Side-chain substitutions in a nanobody against a head-to-tail stopper

The target was the head-to-tail stopper from Streptomycetaceae.

Target sequence: MSLLDGGPDTVTVYPAGPVQPDGTRGPEGPPVTVRCRVQPSSSEEAGQLGYVDVTLYRVIARQLPAGPWSRAVWRGRDWTVVGEPKRHGGSARTRHDTAMIRRR

Starting nanobody, numbered sequentially along the chain: QVQLQESGGGLVQAGGSLRLSCAASGRTSSIIFMGWYRQAPGKEREFVATIFIFGGTEYADSVKGRFTISRDNAKNTVYLQMNSLKPEDTAVYYCAAESLQSPRRGGGAGDFEYWGQGTQVTVSS

All structures and outcomes described here were computed predictions, and none was tested by experiment.

1. The first mutant carried S30W in CDR1, where Ser30 of the starting parent grazed target Leu49 and Tyr51. Put simply, the substitution left the nanobody predicted to hold about as tightly as before, and it was not kept. Trp30 rested against target Val52, and binder Ile32 gained contact with target Tyr51, but this extra packing apparently added little.

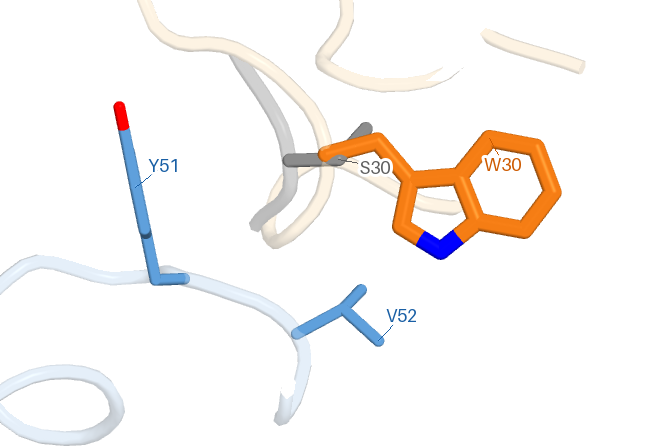
S30W beside target Tyr51 and Val52, with the old side chain in gray, the new one in orange and target residues in blue. Here and below, any dashes link polar atoms that lie close in one sampled model; some don't hold up in repeat predictions, and the text doesn't count them.

2. L100Y altered CDR3, where Leu100 lay against target Tyr51 and Arg102 and hydrogen-bonded to that arginine through its backbone. Predicted binding dropped, and the parent was retained. The mutant could not be placed reliably on the target; a long, rigid ring may have fitted poorly where a branched aliphatic chain had sat.

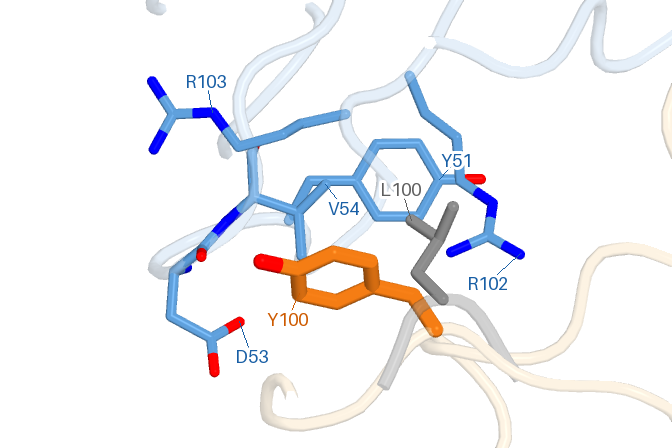
L100Y, overlaid on the parent's pose, with target Tyr51, Asp53, Val54, Arg102 and Arg103.

3. G56A added a methyl group in CDR2, where Gly56 made only glancing contact with target Glu84. The calculation suggested poorer binding, so glycine stayed. No dependable pose emerged. Since Gly56 touched so little, its value may have lain in its small size or in the backbone turn it allowed.

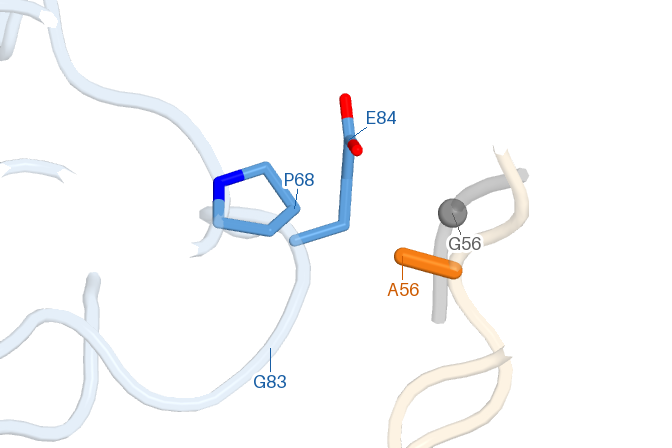
G56A with target Pro68, Gly83 and Glu84.

4. R104Y replaced the nanobody's Arg104, in CDR3, which leaned on the target's own Arg104 and hydrogen-bonded to its backbone. In short, the mutant was predicted to hold far more tightly, and it became the parent. Tyr104 both packed against and hydrogen-bonded to target Arg104, while framework Tyr37 lost contact with target Gly23. The substitution probably relieved repulsion between two positive charges and offered the target's guanidinium group an aromatic face.

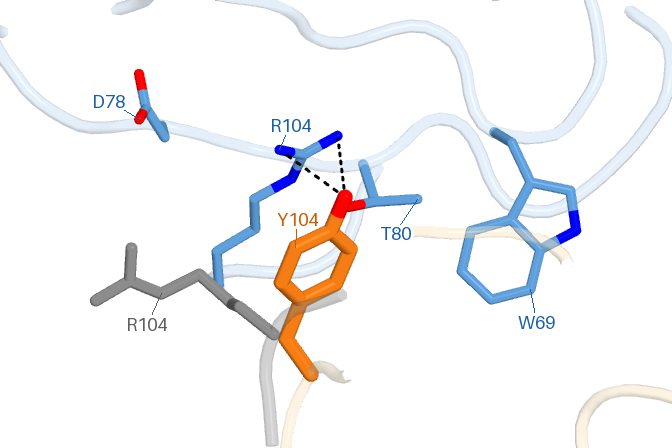
R104Y with target Trp69, Asp78, Thr80 and Arg104.

5. G108K put a lysine in CDR3, where Gly108 skirted target Gly23, Thr24, Arg25 and Trp69. Computed binding stayed roughly level, and the parent was unchanged. Lys108 merely brushed target Thr24, suggesting that its charged side chain found room but no useful partner.

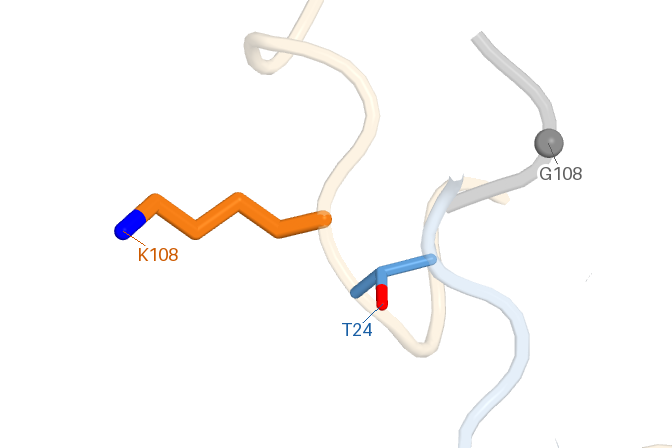
G108K near target Thr24, with the parent overlaid on the mutant's pose.

6. Q101D placed an acid in CDR3, where Gln101 lightly touched target Tyr51. Modelling pointed to much poorer binding, and the substitution was set aside. Asp101 had no persistent contact with the target, and binder Glu58 lost its packing against target Val19. These small changes did not explain so large a loss, though the added charge may have contributed.

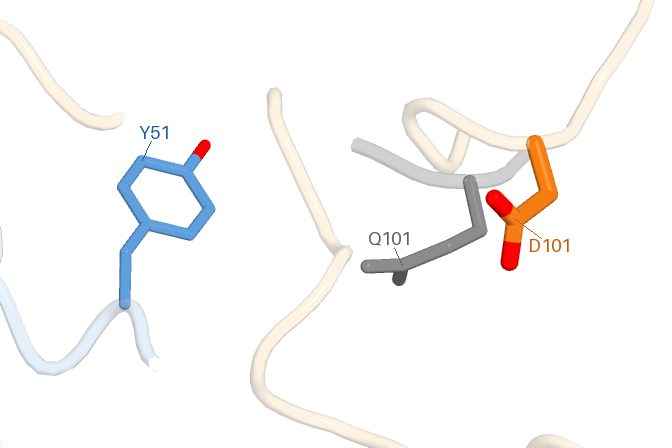
Q101D with target Tyr51.

7. F52L removed a CDR2 ring that sat against target Pro68, Trp69 and Gly83. Put plainly, the nanobody was expected to hold far less tightly, so Phe52 remained. Leu52 reached the same residues and also target Val82; binder Phe54 gained a backbone hydrogen bond with that valine, and binder Glu58 met target Trp69. The added contacts did not account for the result, which may have reflected the better fit of a flat ring against proline and tryptophan.

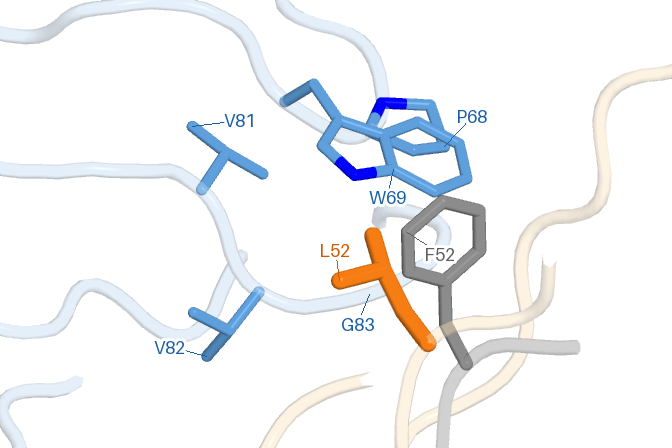
F52L with target Pro68, Trp69, Val81, Val82 and Gly83.

8. G55R+Y104Q changed two loops. In CDR2, Gly55 shared a backbone hydrogen bond with target Glu84; in CDR3, Tyr104 packed against and hydrogen-bonded to target Arg104. Predicted binding fell steeply, and the parent stood. The model settled on no trustworthy arrangement. Crowding at the glycine, loss of the aromatic ring, or both could have been responsible.

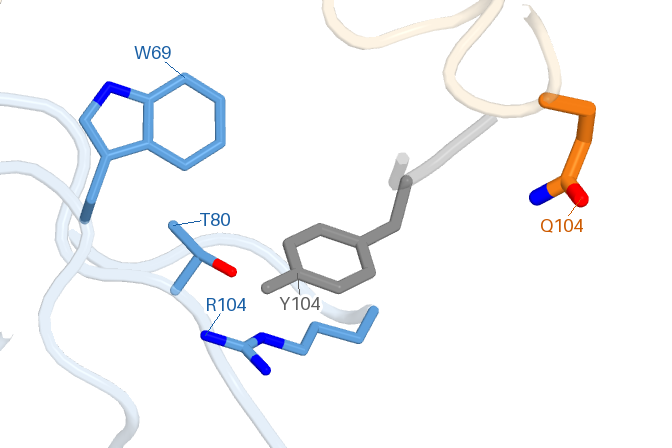
Y104Q, overlaid on the parent's pose, with target Trp69, Thr80 and Arg104.

9. S30K+A109T replaced Ser30, which in this parent rested on target Tyr51, and Ala109 of CDR3, which just reached target Gly23. The calculation indicated much weaker binding, and neither substitution was kept. The pose was uncertain. A charge beside the target's tyrosine or a branched side chain close to its backbone might have interfered, but the two effects could not be separated.

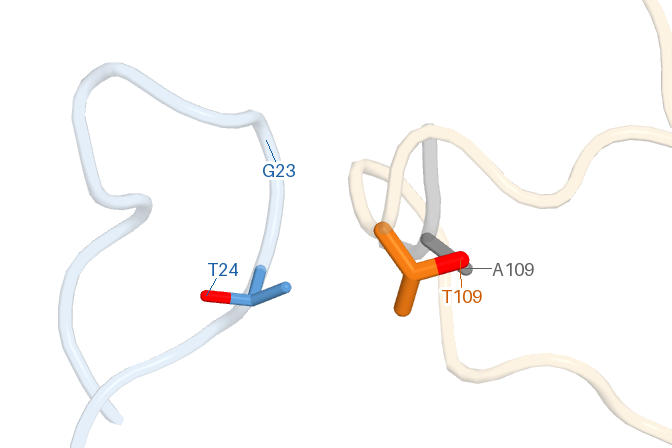
A109T with target Gly23 and Thr24.

10. L100P+G108Q lay wholly in CDR3. Leu100 now packed against target Tyr51, Asp53 and Arg102, while Gly108 grazed target Gly23, Thr24, Arg25 and Trp69. In brief, the pair made the predicted hold far looser and was discarded. No reliable complex was obtained. Proline would have removed leucine's reach and constrained the backbone, a plausible cause given that position 108 had tolerated lysine, although glutamine was not tested alone.

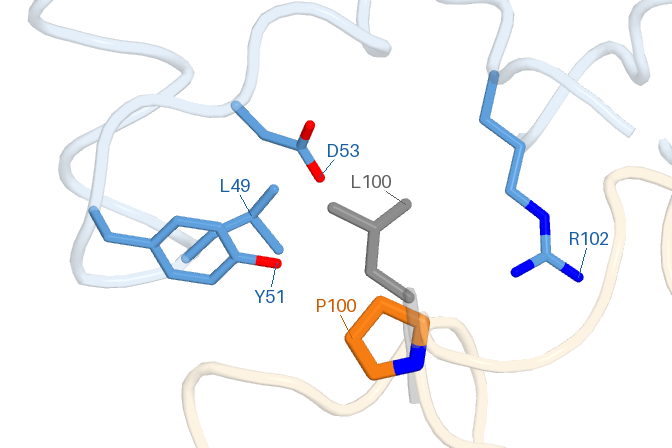
L100P, overlaid on the parent's pose, with target Leu49, Tyr51, Asp53 and Arg102.

11. I31M+G55K exchanged Ile31 of CDR1, in slight contact with target Leu49, and Gly55, whose backbone bonded to that of target Glu84. Modelled binding dropped sharply, leaving the parent in place. The mutant's position on the target was unresolved. Both mutants with a long, basic residue at 55 had fared badly, hinting that the loop needed glycine, but each carried a second substitution.

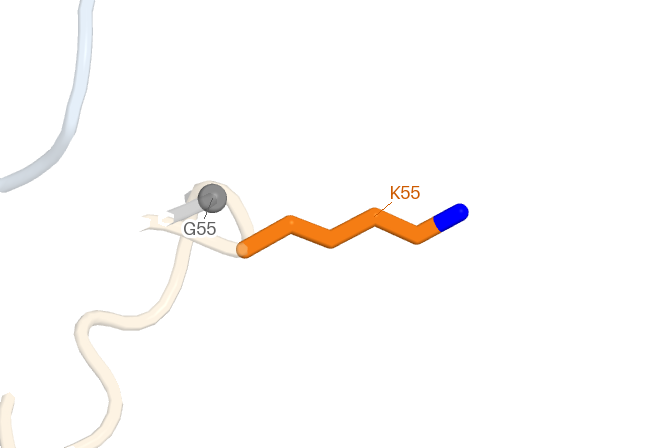
G55K, overlaid on the parent's pose, with no target residue near enough to be drawn.

12. S30F+L100K altered two neighbours of target Tyr51: Ser30, and Leu100, which also met target Asp53 and Arg102. The prediction was for much poorer binding, and the pair was dropped. No pose could be trusted. Lysine would have brought a positive charge beside target Arg102, perhaps the likelier problem, since position 30 had already accommodated a large ring.

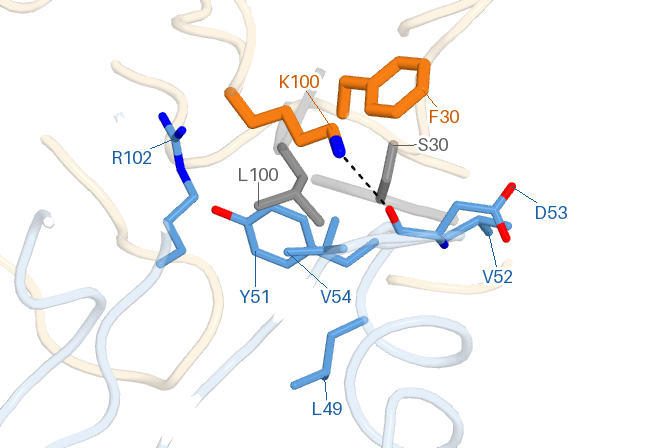
S30F+L100K with target Leu49, Tyr51, Val52, Asp53, Val54 and Arg102.

13. S30I+F33V changed CDR1, where Ser30 contacted target Tyr51 and Phe33 lay on target Trp69. Put simply, the mutant was predicted to stick about as well as the parent, which was retained. Ile30 and binder Ser29 packed against target Leu49, whereas Val33 made no lasting contact. Binder Glu58 lost touch with target Val19, and binder Ser99 lost a backbone hydrogen bond to target Arg102. Gains and losses may have cancelled.

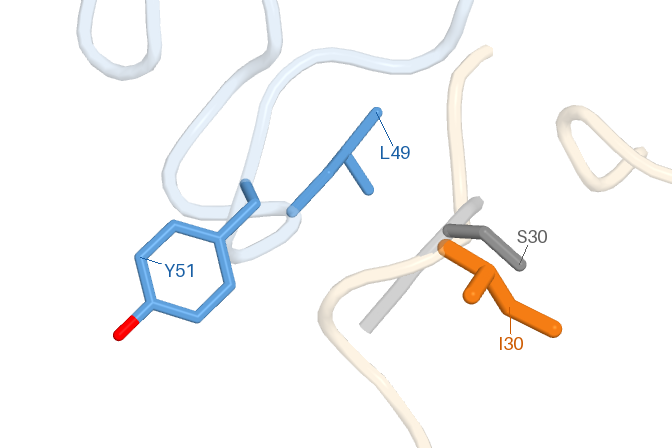
S30I with target Leu49 and Tyr51.

14. E98Y replaced Glu98 of CDR3, which had touched target Trp69 and formed a salt bridge with target Arg102 in the starting design but had no stable partner in this parent. Predicted binding rose, and the mutant became the parent. Tyr98 packed against target Trp69 and hydrogen-bonded to target Arg102. Binder Ile32 shifted from that arginine to target Val82, and binder Ser99 lost its backbone bond to the arginine. Tyrosine probably suited the site by offering both a ring and a polar tip.

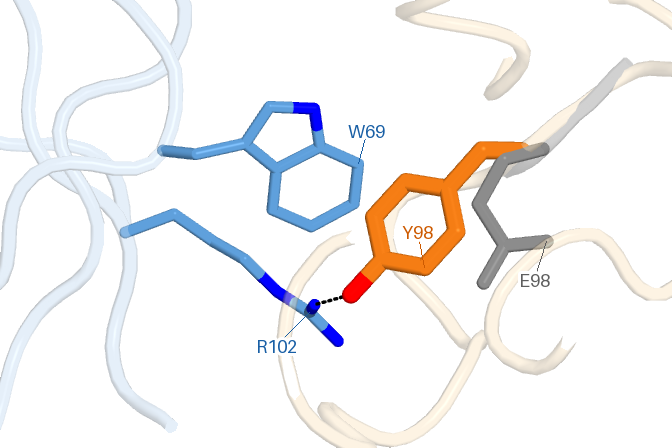
E98Y with target Trp69 and Arg102.

15. F52W+Y104F exchanged two aromatic residues. Phe52 sat on target Pro68, Trp69 and Gly83, and Tyr104 now packed against target Trp69 and Arg104 without its earlier hydrogen bond. Computation suggested far poorer binding, so the parent stayed. Both new rings kept those partners, and Trp52 added target Val82. Binder Leu100 gained packing and Gly107 and Ala109 gained backbone bonds, but binder Phe33, Phe47 and Phe54 lost target Val82, Gly23 and Met100, respectively. The bulkier indole may have displaced its neighbours, though its effect was not isolated.

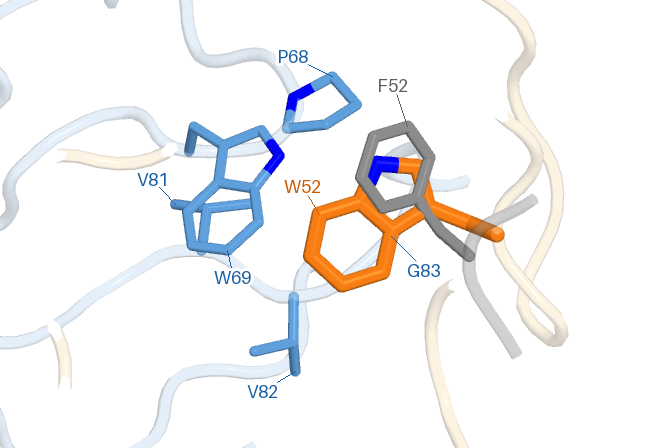
F52W with target Pro68, Trp69, Val81, Val82 and Gly83.

16. S29F enlarged a CDR1 serine that only brushed target Leu49 and Gly50. In short, the nanobody was predicted to stick less tightly, and Ser29 was kept. Phe29 lay against target Gly50, binder Ile53 reached target Leu49, and binder Gly107 and Ala109 made backbone hydrogen bonds to target Arg25 and Gly23, respectively. These gains left the decline unexplained.

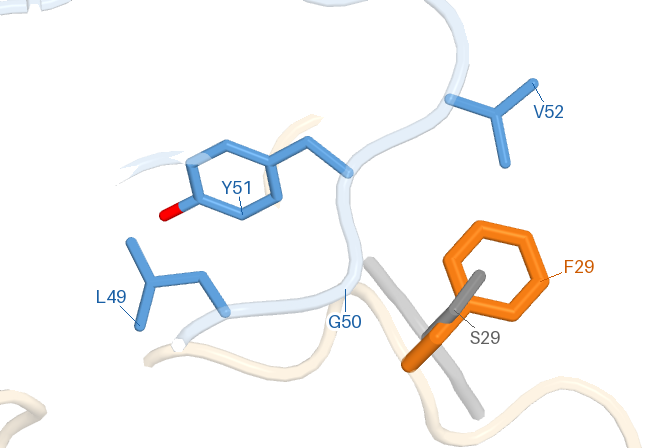
S29F with target Leu49, Gly50, Tyr51 and Val52.

17. Y104D put a short acid in place of the ring lying against target Trp69 and Arg104. Expected binding fell a long way, and the parent was retained. The model gave no convincing placement. Although aspartate could in principle have paired with the target's arginine, the site seemed to favor a broad aromatic surface over an opposite charge.

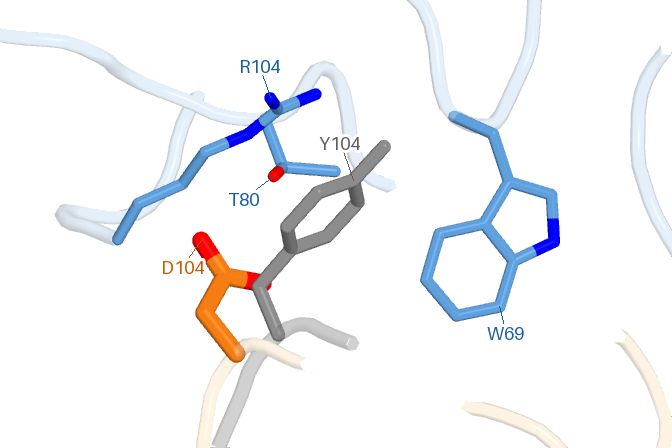
Y104D, overlaid on the parent's pose, with target Trp69, Thr80 and Arg104.

18. F33Y+Y104F added a hydroxyl to Phe33, which touched target Trp69 and Val82, and removed one from Tyr104, which touched target Trp69 and Arg104. The calculation suggested better binding, and both substitutions were kept. Tyr33 packed against target Trp69 and Gly83 and hydrogen-bonded to the latter's backbone, while Phe104 added target Thr80 to its partners. Binder Ile53 gained target Leu49 and a backbone bond with target Glu84, and binder Phe54 moved from target Val82 to Glu84. Binder Ile32 and Phe47 lost target Val82 and Gly23, respectively. The new hydrogen bonds and the altered packing may both have helped, so neither substitution could be credited alone.

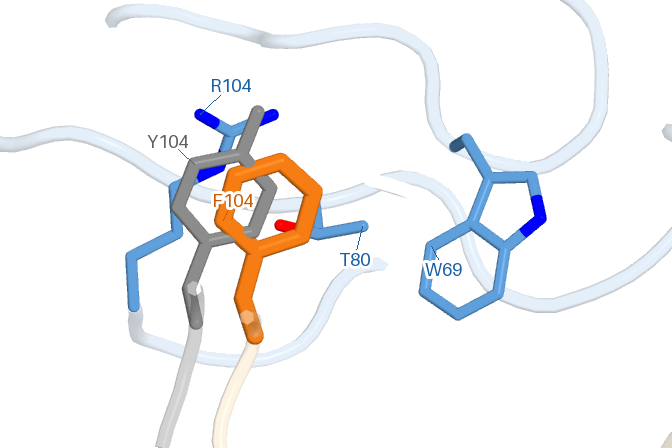
Y104F with target Trp69, Thr80 and Arg104.

The best design overall was this last mutant, which differed from the start by F33Y+E98Y+R104F and was predicted to bind far better, with a confidently modelled interface.

Final sequence: QVQLQESGGGLVQAGGSLRLSCAASGRTSSIIYMGWYRQAPGKEREFVATIFIFGGTEYADSVKGRFTISRDNAKNTVYLQMNSLKPEDTAVYYCAAYSLQSPFRGGGAGDFEYWGQGTQVTVSS

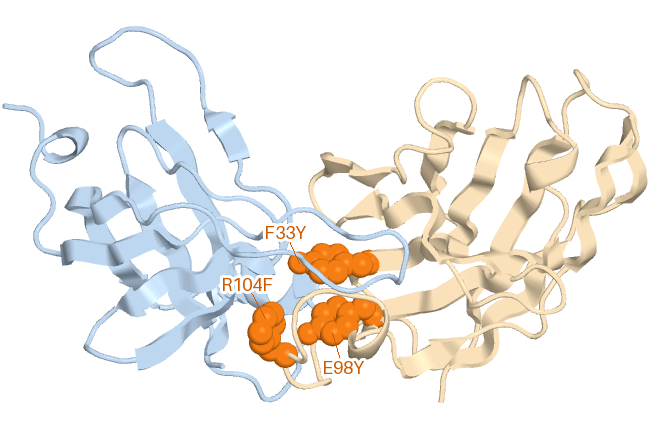
The whole final complex, with the target in pale blue, the nanobody in pale orange and the side chains that differed from the start as orange spheres.

The predictions favored a binder that gathered aromatic side chains around target Trp69. Tyr98 and Tyr33 combined that packing with hydrogen bonds to target Arg102 and the Gly83 backbone, respectively, although valine at 33 was tolerated in one double mutant. Position 104 did best with a neutral ring, tyrosine or phenylalanine, against target Arg104, and position 52 with phenylalanine against target Pro68 and Trp69. Leucine was preferred at 100, where it finally met target Leu49, Val52, Val82 and Arg102. Around this core, binder Ile53 and Phe54 covered target Leu49, Glu58 formed a salt bridge with target Arg25, and the backbones of Phe47, Gly107 and Ala109 held the target loop from Pro21 to Arg25.

The predictions disfavored a charge of either sign at 104, aspartate at 101, leucine at 52, tyrosine at 100, phenylalanine at 29 and even alanine in place of Gly56. Less certainly, because they appeared only in pairs, they also argued against tryptophan at 52, basic residues at 55, and proline or lysine at 100. Extra bulk at 30 or 108 brought no predicted benefit; the gains came from matching ring shape and hydrogen bonding to the surface around target Trp69, Arg102 and Arg104.